Side chain choices for a minibinder against an FHA domain

The target is an FHA domain containing protein, shown here as what may be a single domain: MNTTTWDDISDTTQPMRYTLALSDGQRYALTTPTLIGRNPQRDSGEESFTRIVIRDPDRTVSKTHLLIAVDSAGPYVVDRHSTNGTVVTLPDHQQILCGPGQRVRFSPGTTILFGQFTLTVELHR

The starting design is a 74-residue minibinder: ENPEFLKEFKTPHITLKVYEVPDGSFMFTFRLKGDEKEMKKEFKKIANDFYKKFKSKKELKRLIKLFKIALKNR

The predicted pose of the binder on its target:
């Protein structure tokens, strides 16, 4: 037996994968913190963040509307001081109007409304 | 950095909790159960009591928006 066998054993666990699905048909792997808006701008320290641009002629979505990310405790969303707010509807039907800058935790099956668009986060194994 | 609980407004069909986040804005949580006709009546009272307590037209408008969304997505 060699050390390669032990490395193979350690690979039997699969990490959880989250997929971001937007109401305009866009889909992305949610692997890095992700800014969503009409023209999302990274703040200092956010150089590695993914940007998702929403085509929104009616301007219901702010330039930088929200941040969505996954950490060791699961997915969360942060409203970035949007004009129209960010609304989280949990699977148990509790609804949260996000406070600006506040991390709001949610589970897969949650719908997040921002402007005239929605998103969901799907969990895959 | 957790939001600070400020007030609960509760009626037979509605529970509204109001929190303050660090910049002084509000976060709301909302749970609706049961008859839509009664909830609309009860929400009118909740909205009035909310405004009397907090005196914020901006936050009242956000609260009304949340209620409309909750009714659509029951």
């Amino acid at each position: 037996m060699n050390t390669t066998t032990w490395d193979d054993i350690s690979d039997t666990t699969q990490p959880m994968r989250y997929t971001l699905a937007l109401s305009d048909g866009q889909r992305y792997a949610l692997t890095t913190p992700t800014l969503i808006g009409r023209n999302p701008q990274r703040d200092s320290g956010e150089e590695s963040f993914t940007r998702i641009v929403i085509r929104d002629p009616d301007r219901t979505v702010s330039k930088t509307h929200l941040l969505i990310a996954v950490d060791s405790a699961g997915p969360y969303v942060v409203d970035r001081h949007s004009t129209n707010g960010t609304v989280v509807t949990l699977p148990d039907h509790q609804q949260i109007l996000c406070g600006p800058g506040q991390r709001v935790r949610f589970s897969p099956g949650t719908t997040i409304l921002f402007g005239q668009f929605t998103l969901t986060v799907e969990l895959h194994r | 950095e957790n939001p600070e609980f400020l007030k609960e407004f509760k009626t037979p069909h509605i529970t509204l909790k109001v929190y303050e986040v660090p910049d002084g804005s509000f976060m709301f949580t909302f749970r609706l159960k049961g008859d839509e006709k009664e909830m609309k009546k009860e929400f009118k009272k909740i909205a009035n009591d909310f405004y009397k307590k907090f005196k914020s037209k901006k936050e009242l408008k956000r609260l009304i928006k949340l209620f409309k969304i909750a009714l659509k997505n029951r």

The site centers on the target strand from H93 to L97. The binder's third strand pairs with it through backbone hydrogen bonds, while its second helix lies over target V87 and L97. Nearby, binder P3, V21 and S25 meet the target loop carrying P100 and Q102.

All structures and outcomes here are computed, and none has been confirmed by experiment. Each variant makes substitutions in the working design, meaning the best binder so far.

Variant 1. The E1->H variant is predicted to keep about the binding strength of the starting design. The glutamate at the binder's N-terminus only grazes target Q102, and histidine finds no lasting partner, so little is lost or gained. The starting design stays.

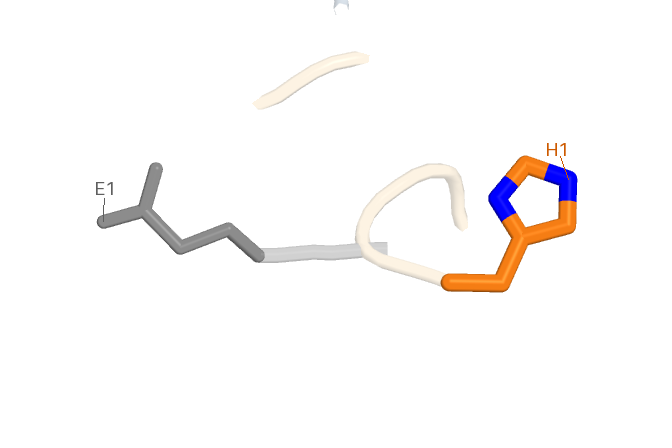
E1->H, with the old side chain gray and the new one orange; target residues, blue in the close-ups, are too distant to appear here. The close-ups each come from a single predicted structure, whose polar contacts are dashed; the text goes by what most predictions agree on, which may be fewer bonds.

Variant 2. As far as predicted binding goes, E1->D with D23->I is beneficial. D1 rests against target R103 and forms a salt bridge with target R105. In another binder loop, D23 had brushed target H81 and P100, while I23 makes no steady contact. The new charge pair is a plausible reason for the gain, but neither substitution is tested alone. Both enter the working design.

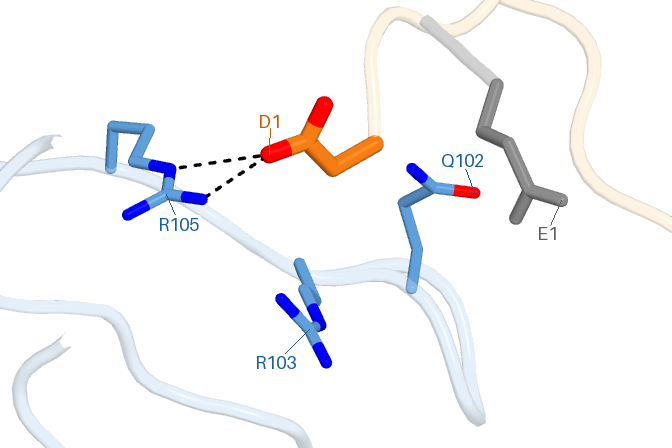
E1->D, shown with target Q102, R103 and R105.

Variant 3. M27->I is expected to make a far looser binder than the working design. M27 extends from the third strand onto target I96 and C98. With isoleucine, the complex cannot be modelled reliably, so the new contacts are unknown. A long, flexible side chain may fit where a shorter, branched one cannot. M27 stays.

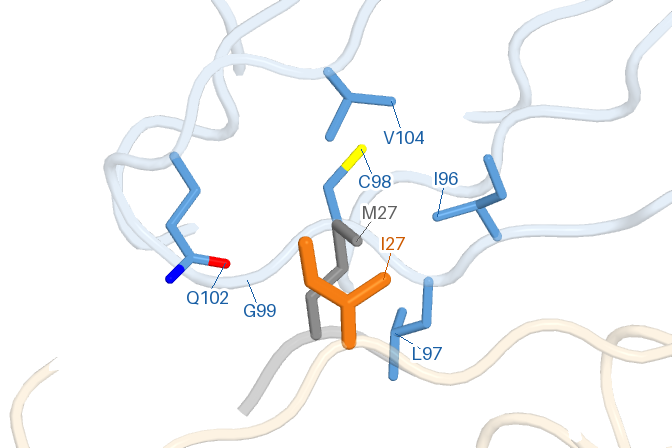
M27->I among target I96, L97, C98, G99, Q102 and V104.

Variant 4. For the binder carrying F30->L, the modelled association is favored over the working design. Leucine keeps the third strand's backbone hydrogen bond to target Q95 but gives up the ring's contact with target L97. The helix contacts shift too: binder R62 now lies against L97, and binder K65 moves its hydrogen bond from the backbone of target T83 to that of N84. Binder A70 loses its bond to Q95, and binder N73 leaves target L113. The smaller side chain may let the helix settle differently. L30 is carried forward.

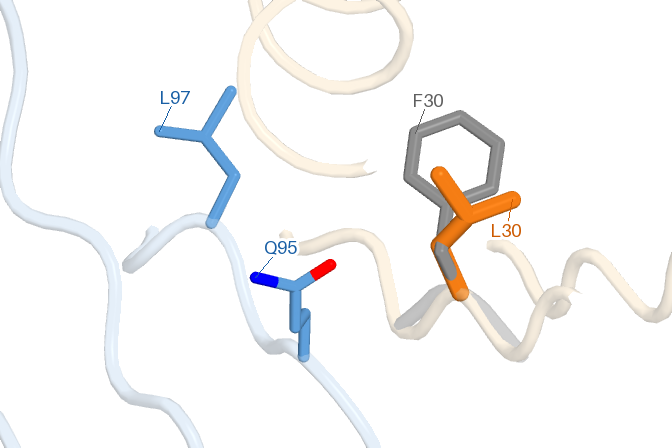
F30->L beside target Q95 and L97.

Variant 5. A70->E appears strongly unfavorable to predicted binding. The alanine, in the second helix, makes only faint contact with target Q95, whereas glutamate presses against it and forms a hydrogen bond. The added contacts do not explain the drop, though crowding or the cost of partly burying a polar group might. A70 stays.

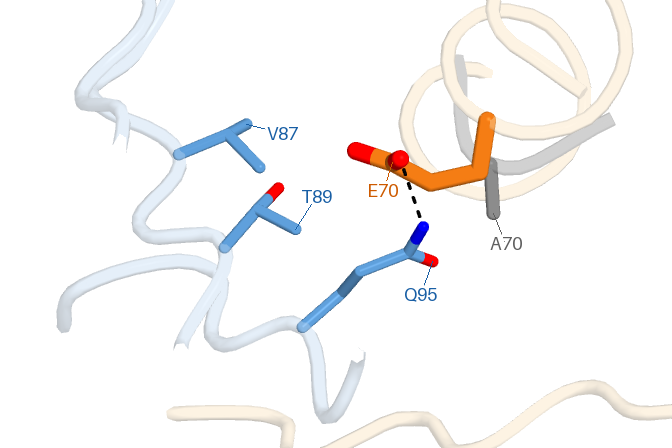
A70->E with target V87, T89 and Q95.

Variant 6. With V21->E, the computed interaction loses much of its strength. Valine, on the second strand, sits against target G99 and Q102. Glutamate hydrogen bonds to Q102 but no longer covers G99, and binder K65 loses its bond to target N84. A compact nonpolar group seems to suit this loop better than a charge, and V21 is retained.

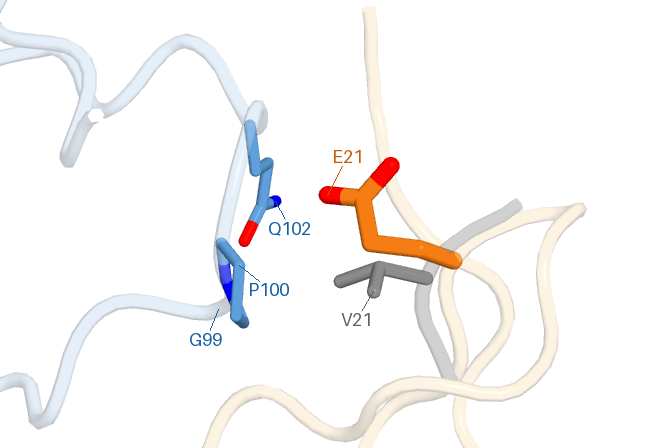
V21->E next to target G99, P100 and Q102.

Variant 7. For binding the target, S25->D is predicted to be neutral. Serine and aspartate both lean on target P100 from the third strand, which suggests that either small polar residue can supply this contact. The working design keeps S25.

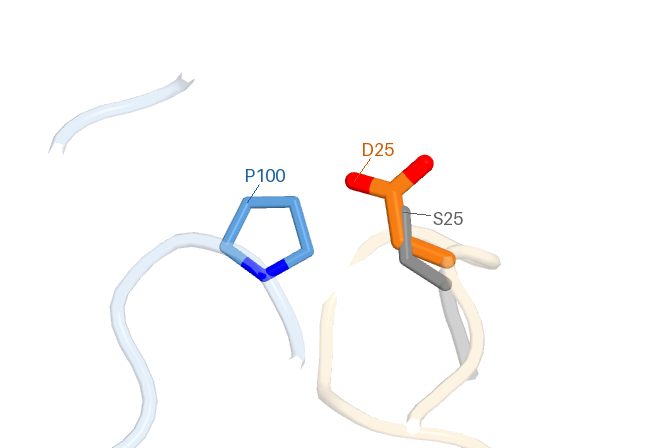
S25->D beside target P100.

Variant 8. P3->N likely loosens binding, according to the prediction. Both residues contact target Q102 from the binder's N-terminal loop, so the contacts leave the loss unexplained. Proline restricts the backbone and may help hold this loop in place. It stays.

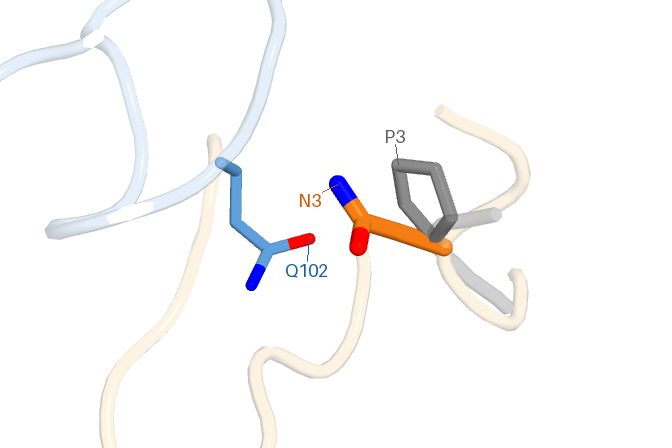
P3->N beside target Q102.

Variant 9. With L30->V, the modelled association is on par with the working design. Valine preserves the backbone bond to target Q95 and also nestles against that residue. Elsewhere, gains such as binder L66 meeting target G85 come with losses such as binder T29 leaving target I96, and these may cancel. L30 remains.

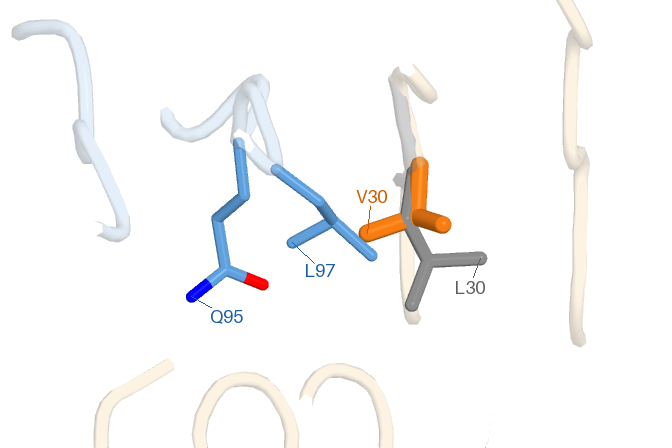
L30->V with target Q95 and L97.

Variant 10. Placed in the working design, A70->Q seems highly unfavorable to computed binding. Like glutamate, glutamine turns a glancing contact with target Q95 into close packing and a hydrogen bond. Since glutamine is neutral, charge alone cannot account for both results, and limited room is the likelier cause. Alanine is kept.

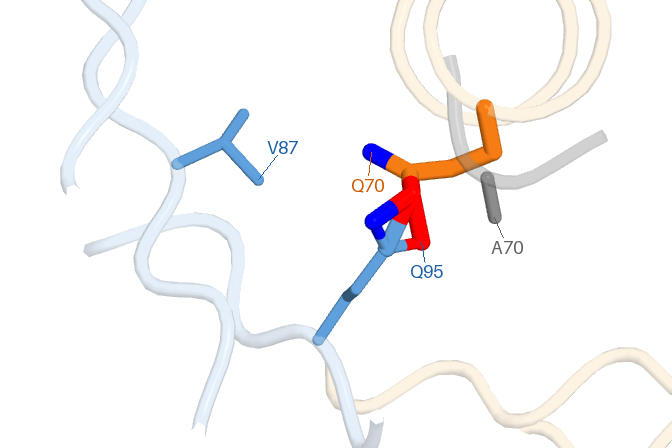
A70->Q with target V87 and Q95.

Variant 11. The variant combining R62->M and A70->L loses a great deal of predicted strength. Binder R62 lies along target L97 and hydrogen bonds to the backbone of target C98, a bond that methionine's side chain cannot donate. Leucine adds bulk where A70 just reaches target Q95. No reliable arrangement of the complex emerges, and either substitution could be responsible. Neither is kept.

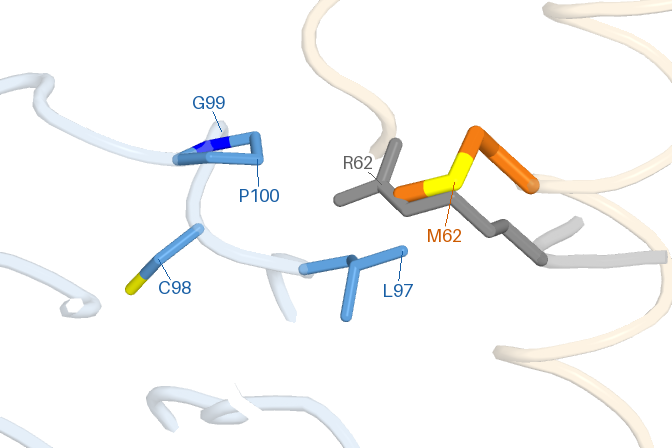
R62->M with target L97, C98, G99 and P100.

Variant 12. In terms of modelled binding, F28->L is neutral. Both residues pair their backbone with target L97 and pack against it, and binder A70 gains contact with target Q95. An aromatic ring appears unnecessary at this strand position, although F28 stays in the working design.

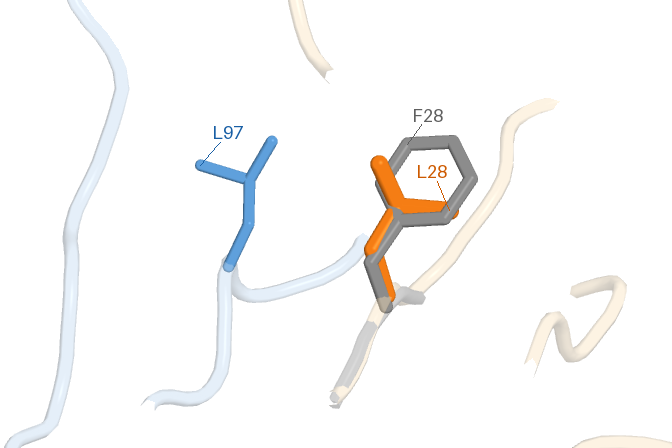
F28->L beside target L97.

Variant 13. N73->F is expected to leave the binder neither tighter nor looser. Near the end of the second helix, both side chains merely skim target Q95, so the ring apparently finds little surface to cover. N73 remains.

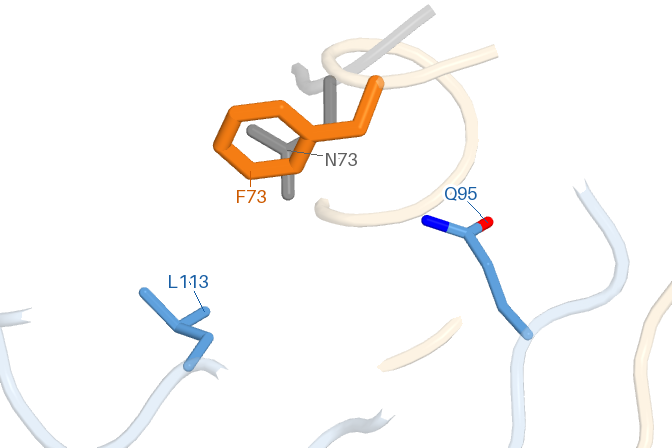
N73->F with target Q95 and L113.

Variant 14. For the binder carrying I69->L, predicted association roughly matches the working design. Isoleucine reaches from the helix to target V87 and L113, while leucine keeps only L113. Neighboring helix residues gain contacts as binder V21 and T29 lose some, in what looks like an even trade. I69 is retained.

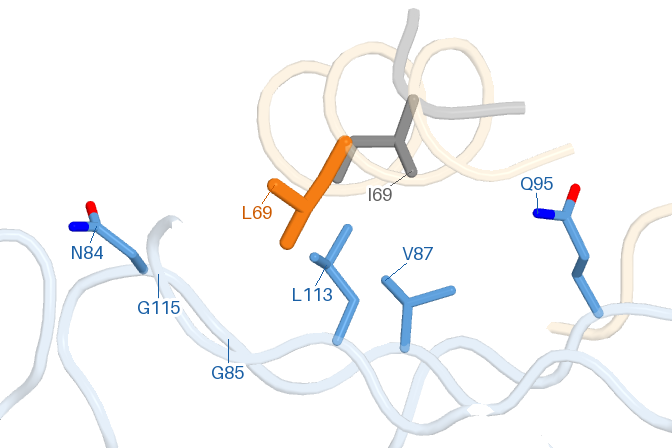
I69->L among target N84, G85, V87, Q95, L113 and G115.

Variant 15. It seems from the prediction that L66->F is favorable to binding. Leucine, in the second helix, covers target V87 and L97, and phenylalanine keeps both while extending to Q95 and I96. The backbone of binder A70 regains its bond to Q95 and binder D1 meets target R103, though binder K65 loses its bond to the backbone of target N84. The broad ring probably fills the space between helix and target strand more fully. F66 joins the working design.

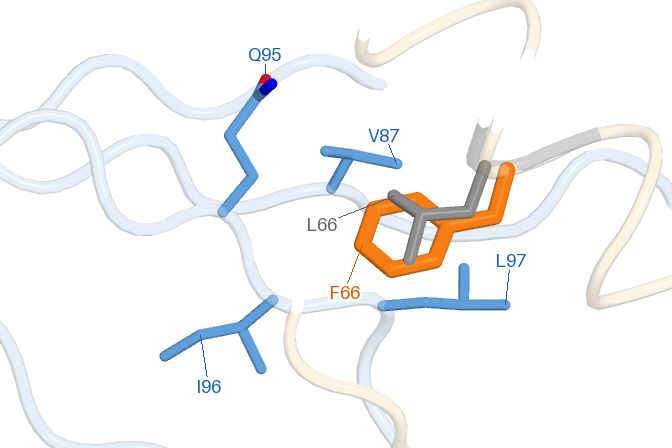
L66->F with target V87, Q95, I96 and L97.

Variant 16. The N2->S variant holds about the same computed strength as the working design. Either residue in this loop makes only marginal contact with target Q102. Binder N73 gains a hydrogen bond to target Q95, while binder D1 slips off target R103. N2 stays.

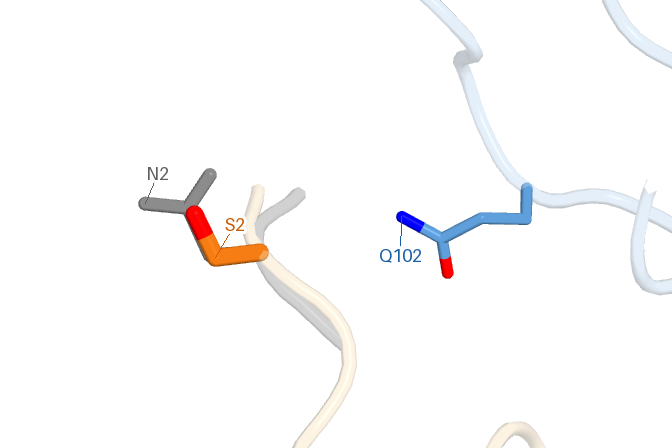
N2->S beside target Q102.

The best design overall is variant 15, which carries E1->D, D23->I, F30->L and L66->F and is predicted to bind far better than the start.

Its sequence is: DNPEFLKEFKTPHITLKVYEVPIGSFMFTLRLKGDEKEMKKEFKKIANDFYKKFKSKKELKRLIKFFKIALKNR

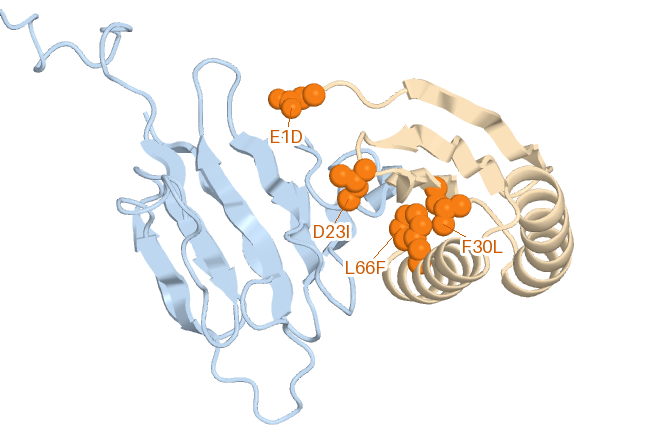
The final complex, with the target pale blue, the binder pale orange and the side chains that differ from the start as orange spheres.

Against this target, the predictions favor a binder strand that pairs with target L97 and Q95 through the backbone of positions 28 and 30. Position 28 accepts phenylalanine or leucine, while at 30 leucine outranks phenylalanine and valine does about as well as leucine. On the same strand, methionine is much preferred to isoleucine at 27, over target I96 and C98. Binder R31 forms a salt bridge with target D92, though no variant tests it.

On the binder helix, the predictions favor an aromatic ring at 66, isoleucine or leucine at 69, and a small alanine at 70. Binder R62 bonds to the target backbone, but its separate contribution is unknown. Facing the loop around target Q102, binder P3 and V21 are preferred, and D1 and I23 are favored as a pair. Binder positions 2, 25 and 73 tolerate the substitutions tried. The things to avoid are a longer side chain at 70, isoleucine at 27, glutamate at 21 and asparagine at 3, even where the substitution adds a hydrogen bond.